# Reading the interface between a minibinder and a CBS domain protein

The starting design is a 63-residue minibinder whose three helices lie against a largely helical surface of its target, a CBS domain-containing protein from Chloroflexota.

Target sequence: MIARDIMTHKVCTIRPEASAQEAAQLLDEKRISGLPVVNENGNIIGIITEADIISKVDREGLHVSDIMSHEIISVSEETPVSEIALLLTQRKIKRVPVVQDDKLVGIVSRADIVHAVAQGHLIIRPW

Starting design: SEREERERKLREMKKEFFKEFQKLYKANMQHPAWKEVNKEGLGPFDKQLDSFMDKLVEYLKLQ

Backbone model:
């Protein structure tokens, strides 16, 4: 079982031209700690977190591109779910973007893994 | 043999994780907040998800 089998396809994202205030509002509305930043071609170019925004909240005119992180921890569609589970736990992150040919195609969360196991679809492999 | 015993133990652990998981998942499926499980990060089941992920990783390390 691989990322493509369990990933969430409809991913909440933000564009680099959006304001820091827009990013903060969206993070709060969706109850998430970070957003993939995606350009007009669908390429993932960064991650913006609540922590990033808090450090800059009193500055006018800031865009997502001004404060986003350029280090992107991601997986491919072909990545085994067991490797994703280890990655989330080791890096202490709650979800990971799924990237194919630099394009954001989905996201895998702990909830997606839980759901797959509960449905009996996850085959736990020797590693 | 040692191989047969290890394989039996792994199958038993897989069955136990699956059974425990399904009980937890079924017990929580009727809770409104569980339907929001795909809201990642700051959801109401954050600690339960952490606990499950730790158990899953522990199982994976035994292989």
């Amino acid at each position: 079982m691989i990322a493509r089998d369990i990933m969430t396809h409809k991913v909440c994202t933000i564009r680099p031209e959006a304001s820091a205030q827009e990013a903060a509002q969206l993070l709060d509305e969706k109850r998430i700690s970070g957003l993939p930043v995606v350009n007009e071609n669908g390429n993932i170019i960064g991650i913006i977190t609540e922590a990033d925004i808090i450090s800059k909240v009193d500055r006018e005119g800031l865009h997502v591109s001004d404060i986003m992180s350029h280090e992107i921890i991601s997986v491919s569609e072909e990545t085994p779910v067991s490797e994703i589970a280890l990655l989330l736990t080791q890096r202490k992150i709650k979800r990971v973007p799924v990237v194919q040919d630099d394009k954001l195609v989905g996201i895998v969360s702990r909830a997606d893994i839980v759901h797959a196991v509960a449905q009996g679809h996850l085959i736990i492999r020797p590693w | 043999s040692e191989r047969e015993e290890r394989e039996r133990k792994l199958r038993e652990m897989k069955k136990e994780f699956f059974k425990e998981f399904q009980k937890l998942y079924k017990a929580n499926m009727q809770h409104p907040a569980w339907k929001e499980v795909n809201k990642e990060g700051l959801g109401p089941f954050d600690k339960q998800l952490d606990s499950f992920m730790d158990k899953l990783v522990e199982y994976l390390k035994l292989q």

The binder's first helix rests on target Val114, Val117 and Ala118. Its third helix sets Met53 against target Ala85, Leu88 and Ile113, and offers Asp46 and Asp50 to target Arg110. Every structure and binding effect here is computed, with nothing measured.

Each mutant is built on the working design, the best so far, and compared with it. Substituted residues are always the binder's, and the partners they touch are the target's.

## Leu49 to Phe, Asp54 to Asn

Leu49 leans on Arg110, and Asp54 grazes Thr89. Do a ring and an amide serve better? The predicted effect is negative. Phe49 also reaches Ala111 and Val114, but binder Asp46 loses its backbone hydrogen bond to Arg110, perhaps displaced by the added bulk.

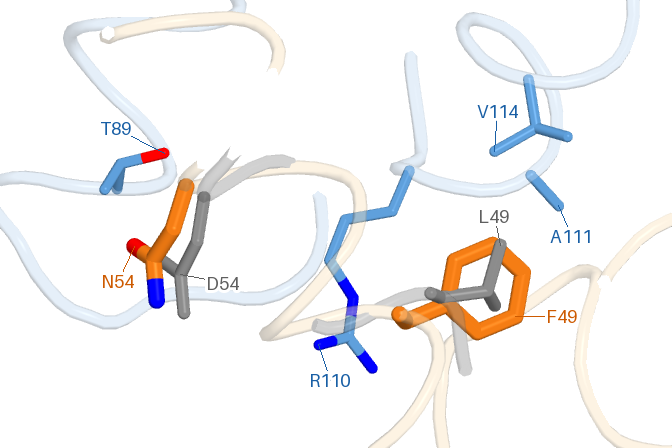
Leu49 to Phe and Asp54 to Asn (old side chains gray, new orange) beside target Thr89, Arg110 and Val114 (blue). These views use one predicted model apiece and draw its polar contacts as dashes; the text follows the consensus of the predictions, so the two can differ.

## Gln22 to Ile, Tyr25 to Asn

Gln22 hydrogen-bonds to the Ala118 backbone, while Tyr25 covers Val114 and Ala118 and bonds to His115. What does replacing both do? The mutant underperforms in silico. Ile22 finds no lasting partner and Asn25 only brushes Ala118, so lost bonding and coverage probably explain it.

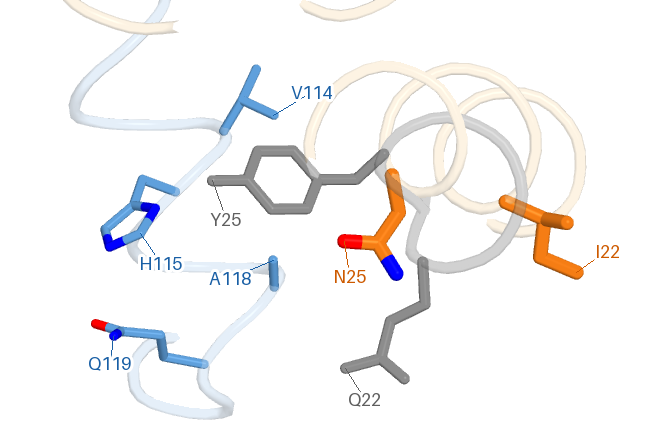
Gln22 to Ile and Tyr25 to Asn near target Val114, His115 and Ala118.

## Asp50 to His, Met53 to Gln

Asp50 pairs with Arg110, and Met53 nestles among Ala85, Leu88, Arg110 and Ile113. How do histidine and glutamine fare? The mutant is far less likely to bind, by the model. It cannot be placed reliably, plausibly because a salt bridge goes just as a polar amide meets a greasy patch.

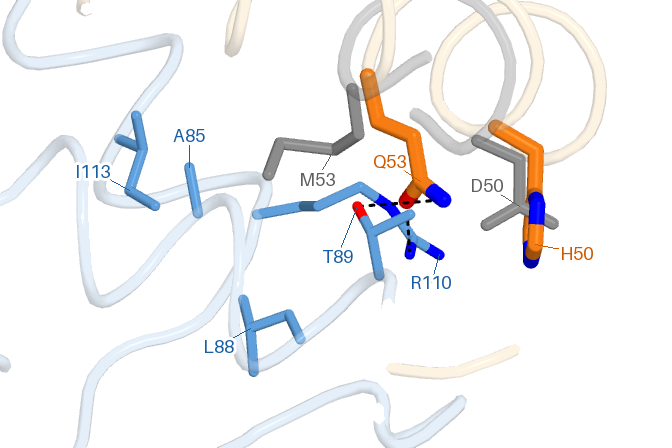
Asp50 to His and Met53 to Gln with target Ala85, Arg110 and Ile113.

## Leu42 to Glu, Asp46 to Gln

Leu42 touches target Arg31 and Ile32, and Asp46 forms salt bridges with Lys94 and Arg110. Does relocating the acid matter? It is predicted to be harmless, without earning a place in the working design. Gln46 hydrogen-bonds to Arg110, while Glu42 sits near the like-charged target Glu50. New packing by binder Met29 and Trp34 may offset the lost bridges.

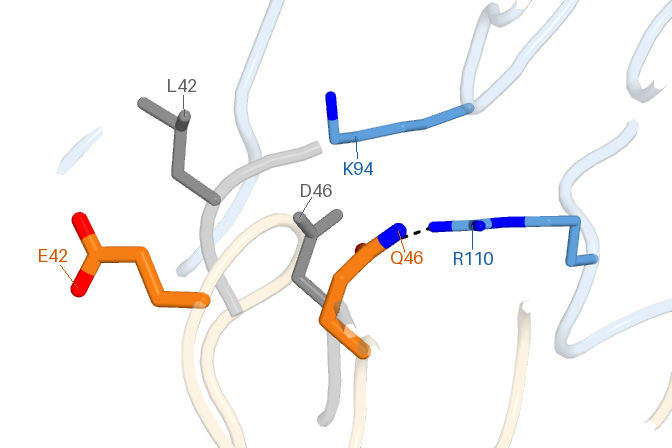
Leu42 to Glu and Asp46 to Gln near target Lys94 and Arg110, with the old binder laid onto the new pose.

## Phe17 to Leu, Asn28 to Met

Neither Phe17 nor Asn28 touches the target steadily. Can such positions count? The predicted effect is positive, and both substitutions carry forward. The pose shifts: Leu17 meets Ile124, Met28 meets Val114, and binder Lys14 engages Ile124 and Arg125, while binder Gly41 and Leu42 lose contacts. Broader packing along the first helix may be responsible.

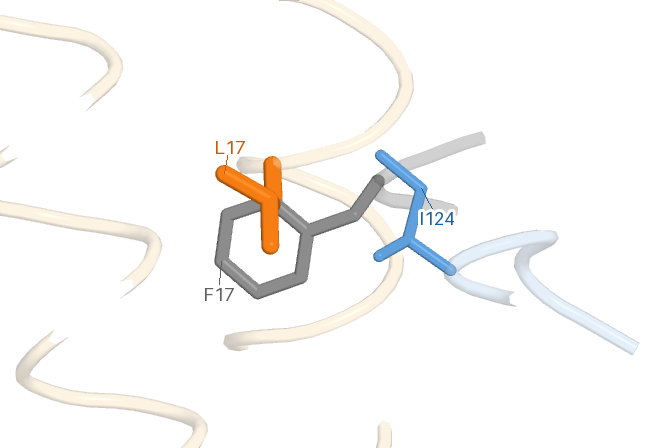
Phe17 to Leu beside target Ile124.

## Phe52 to Arg, Met53 to Gln

Phe52 lies on Val114, and Met53 on Ala85, Arg110 and Ile113. Will polar side chains suit these places? They are predicted to be very harmful. No trustworthy pose emerges, and the cost of burying polar groups is a likely cause.

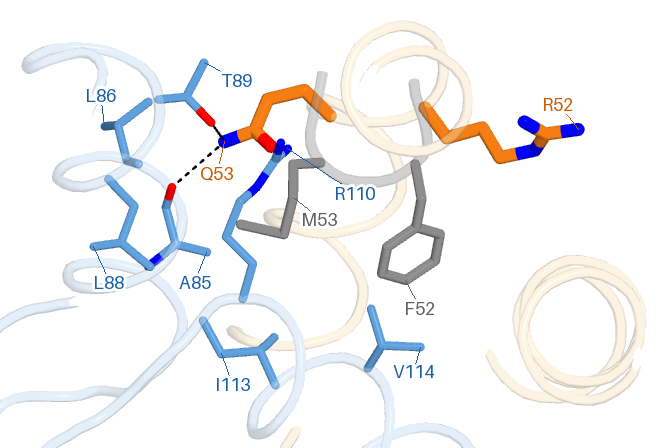
Phe52 to Arg and Met53 to Gln with target Ala85, Ile113 and Val114.

## Val37 to Gly, Glu40 to Gln

Val37 touches target Lys10, while Glu40 contacts target Ile32 and Ser33 and pairs with Arg95. What comes of trimming one and neutralizing the other? The mutant outperforms in silico and becomes the working design. Gly37 has no steady partner, Gln40 hydrogen-bonds to Arg95, and binder Lys39 gains Asp112 and His115. Glycine may let the loop settle, though its share is not isolated.

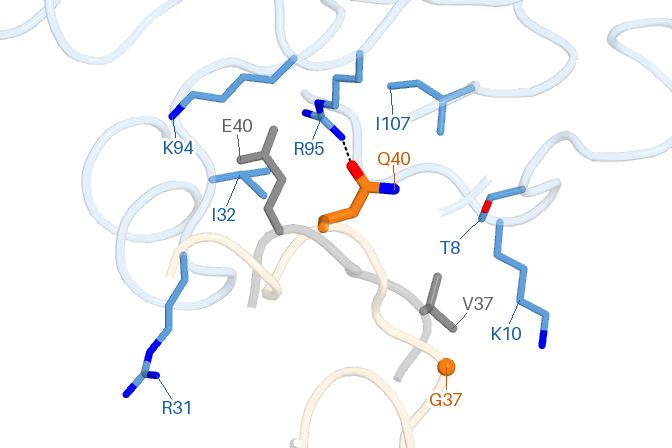
Val37 to Gly and Glu40 to Gln near target Lys10, Ile32 and Arg95.

## Gln40 to Ile, Leu56 to Phe

Gln40 bonds to Arg95, and Leu56 rests on Leu122. Is more hydrophobic surface useful? By the model, this mutant is less likely to bind. Phe56 adds Ala85, Ile113 and Ile124, but Ile40 packs without a hydrogen bond, and binder Met28 and Lys39 lose contacts. Those losses may outweigh the gain.

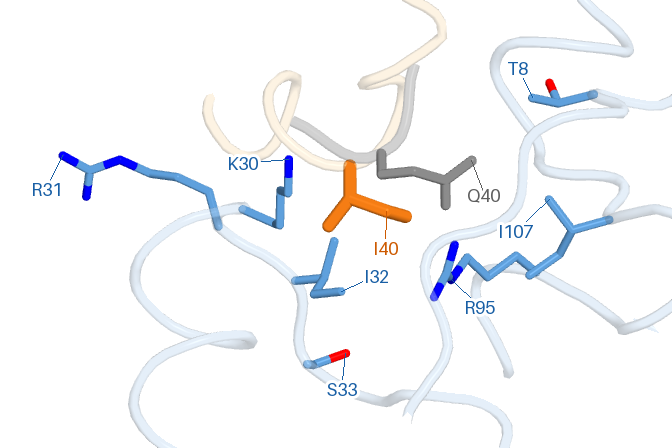
Gln40 to Ile beside target Ile32 and Arg95.

## Met53 to Trp, Val57 to Met

Met53 occupies the patch around Ile113, next to Val57 on Ala85, Leu86 and Thr89. What if both grow? The predicted effect is strongly negative. With no dependable pose to inspect, overcrowding is only an inference.

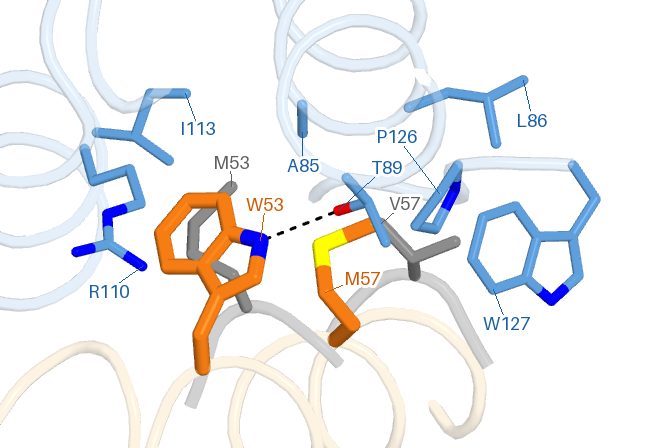
Met53 to Trp and Val57 to Met with target Ala85, Thr89 and Ile113.

## Lys39 to Tyr, Gln40 to Arg

Lys39 pairs with Asp112 and touches Ala111 and His115, while Gln40 bonds to Arg95. Can the positive charge move along the loop? The move is predicted to be harmful. Tyr39 keeps only Ala111, and Arg40 approaches Arg95, apparently trading attraction for repulsion.

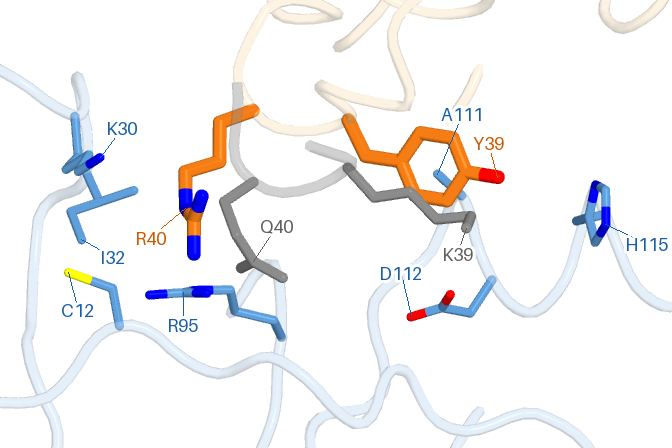
Lys39 to Tyr and Gln40 to Arg near target Arg95, Ala111 and Asp112.

## Gly41 to Arg, Leu56 to Gly

Gly41 skims target Lys30 and Arg31, and Leu56 sits on Leu122. What follows when one gains a side chain and the other loses it? The mutant underperforms badly in silico. Arg41 faces the positive target Arg31, and Gly56 scarcely reaches Ile124. Repulsion, lost packing and a less stable helix could all contribute.

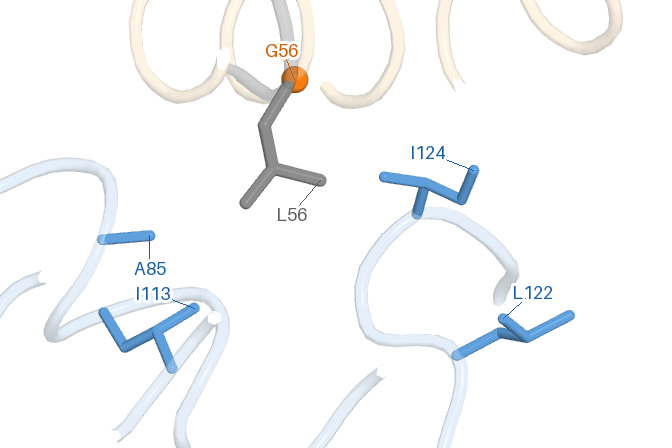
Leu56 to Gly beside target Leu122 and Ile124.

## Leu17 to Ala, Asp46 to Pro

Leu17 touches Ile124, and Asp46 bridges Lys94 and Arg110. Can alanine and proline stand in? Binding becomes far less likely, by the model. The pose is uncertain, but alanine's short reach and proline's lack of charge and rigid backbone are reasonable suspects.

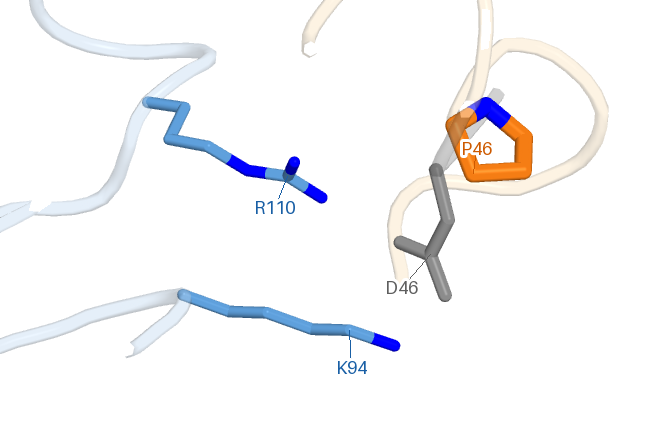
Asp46 to Pro with target Lys94 and Arg110.

## Lys14 to Arg, His31 to Asp

Lys14 lies along Ile124, Arg125 and Pro126, whereas binder His31 has no steady partner. Do arginine and aspartate tip the balance? The predicted effect is neutral, and the working design stays. Arg14 preserves the hydrogen bond to the Arg125 backbone and Asp31 remains unengaged, which fits so little change.

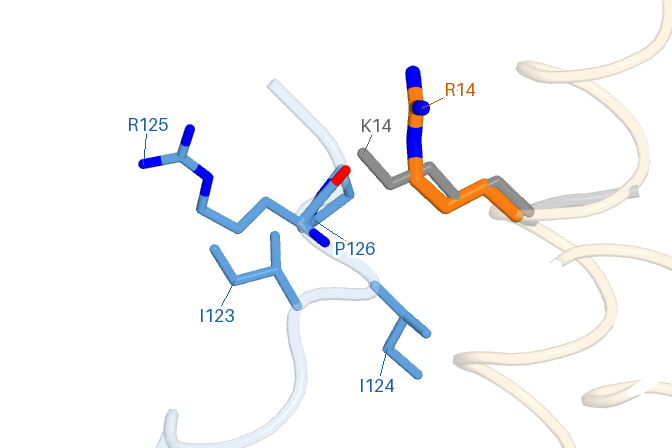
Lys14 to Arg beside target Ile124, Arg125 and Pro126.

## Lys14 to Gln, Gln40 to Glu

Lys14 bonds to the Arg125 backbone, and Gln40 to Arg95. How does a more negative binder do? The pair is predicted to be helpful and is kept. Gln14 bonds to the backbones of Ile124 and Arg125, and Glu40 restores the salt bridge to Arg95. Either could supply the gain.

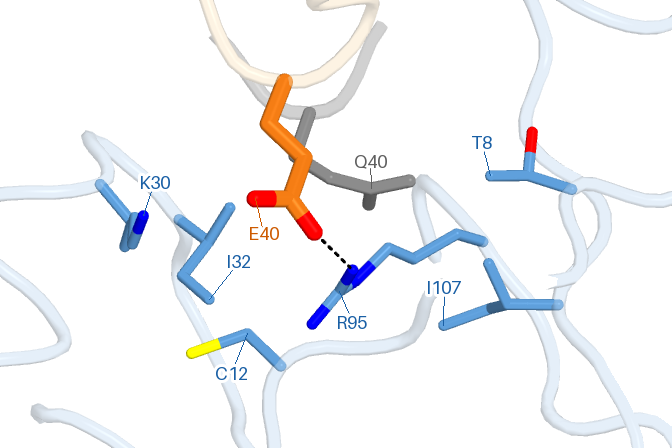
Gln40 to Glu near target Ile32 and Arg95.

## Leu17 to Ile, Asp46 to Glu

Leu17 still meets Ile124, and Asp46 still pairs with Lys94 and Arg110. What do close chemical relatives change? The predicted effect is sharply negative. Both new residues keep those partners, although binder Gln14 loses Ile124 and Met53 loses Leu88. The contacts do not fully explain so large a drop.

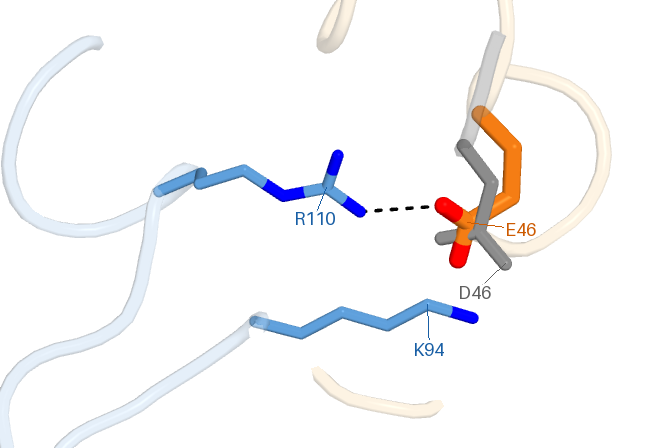
Asp46 to Glu beside target Lys94 and Arg110.

## Gln14 to Leu, Phe21 to Ala

Gln14 hydrogen-bonds to the target's backbone, and Phe21 spans Val114, Val117, Ala118 and Ile124. What happens without the amide and the ring? The mutant is more likely to bind, by the model, and takes over as the working design. Leu14 meets Ile124, Ala21 keeps Val117 and Ala118, and binder Gln22 and Leu24 gain packing. Removing the ring may let the helix seat more closely, though neither substitution is tested alone.

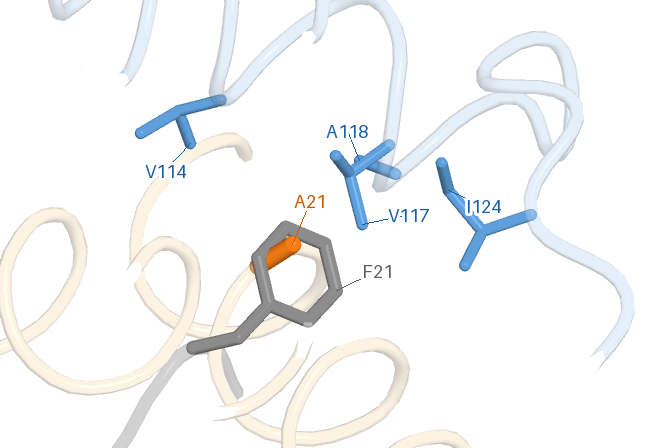
Phe21 to Ala with target Val114, Val117, Ala118 and Ile124.

## Arg11 to Leu, Leu17 to His

Arg11 lies against Trp127, and Leu17 now only grazes Val117. How much rides on them? The substitutions are predicted to be severely harmful. Leu11 leaves Trp127, and His17 merely brushes Val117 and Ile124. Lost packing and a polar ring in nonpolar surroundings may both matter.

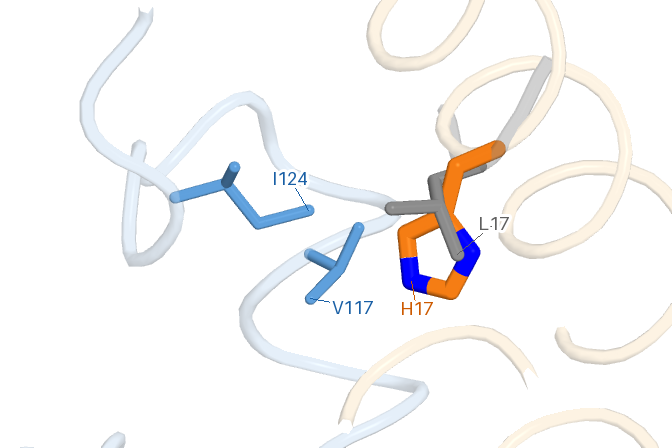
Leu17 to His near target Val117 and Ile124.

## Tyr59 to Val, Lys61 to Gln

Tyr59 presses on Ile124 and bonds to its backbone, while Lys61 skims Leu86. Do shorter side chains suit them? In silico, the mutant underperforms. Val59 hardly reaches Ile124 and Gln61 has no steady contact, pointing to the missing tyrosine as the likelier cause.

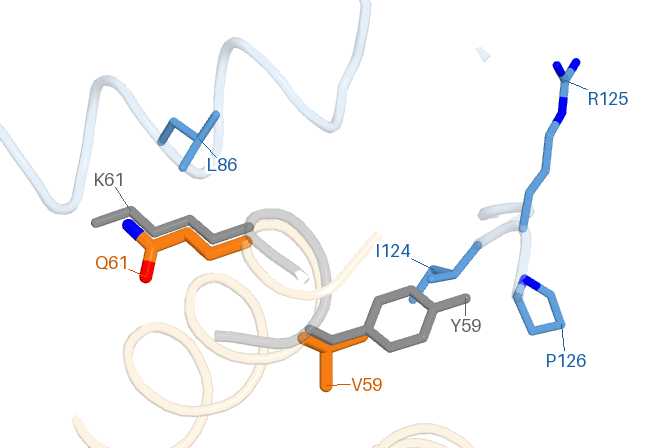
Tyr59 to Val and Lys61 to Gln beside target Leu86 and Ile124.

## Asp46 to Lys, Asp50 to Pro

Both aspartates pair with Arg110, and Asp46 also with Lys94. How are lysine and proline received? The model makes binding far less likely. It settles on no reliable pose, presumably because lysine faces positive charges and proline disrupts the helix.

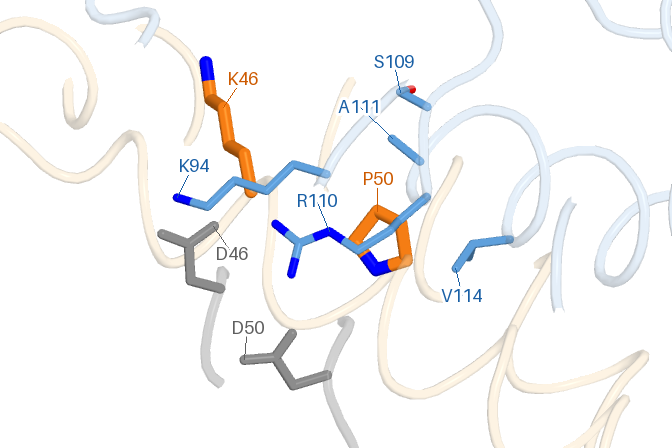
Asp46 to Lys and Asp50 to Pro near target Lys94 and Arg110, with the mutant laid onto the earlier design's pose.

## What does this target want?

The best design of the series differs from the start by Lys14 to Leu, Phe17 to Leu, Phe21 to Ala, Asn28 to Met and Val37 to Gly. It far outperforms the start in silico, with a confidently predicted interface.

Final design: SEREERERKLREMLKELFKEAQKLYKAMMQHPAWKEGNKEGLGPFDKQLDSFMDKLVEYLKLQ

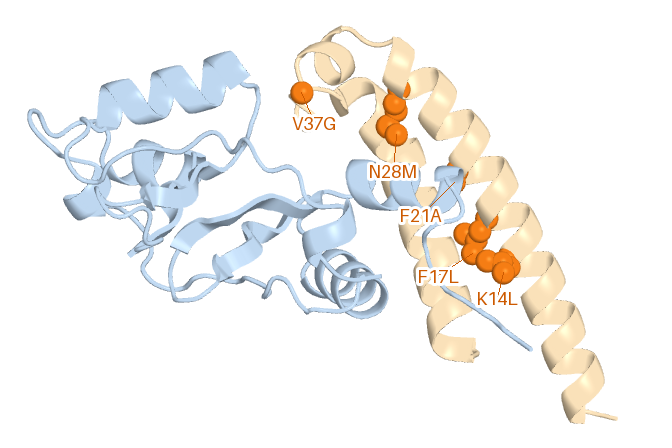
The final complex, target pale blue and binder pale orange, with side chains that differ from the start as orange spheres.

The predictions favor a fitted hydrophobic face. On the binder's third helix, that means Phe52, Met53 and Val57, with Tyr59 bonding to the target's Ile124 backbone. On the first, it means Leu14, a small Ala21, Tyr25 and Met28. Binder Leu17 seems worth keeping despite its light contact, since every mutant replacing it falls steeply, though always alongside another substitution.

Around that face, the predictions favor complementary charge: binder Asp46 and Asp50 at target Lys94 and Arg110, binder Lys39 at Asp112, and Glu or Gln at binder position 40 for Arg95. Charge alone is an incomplete guide, because the mutant with Gln46 holds level while the one with Glu46 drops far. The models disfavor mutants that put polar or oversized residues at binder position 53, positive charges beside the target's arginines, or proline or glycine in the third helix.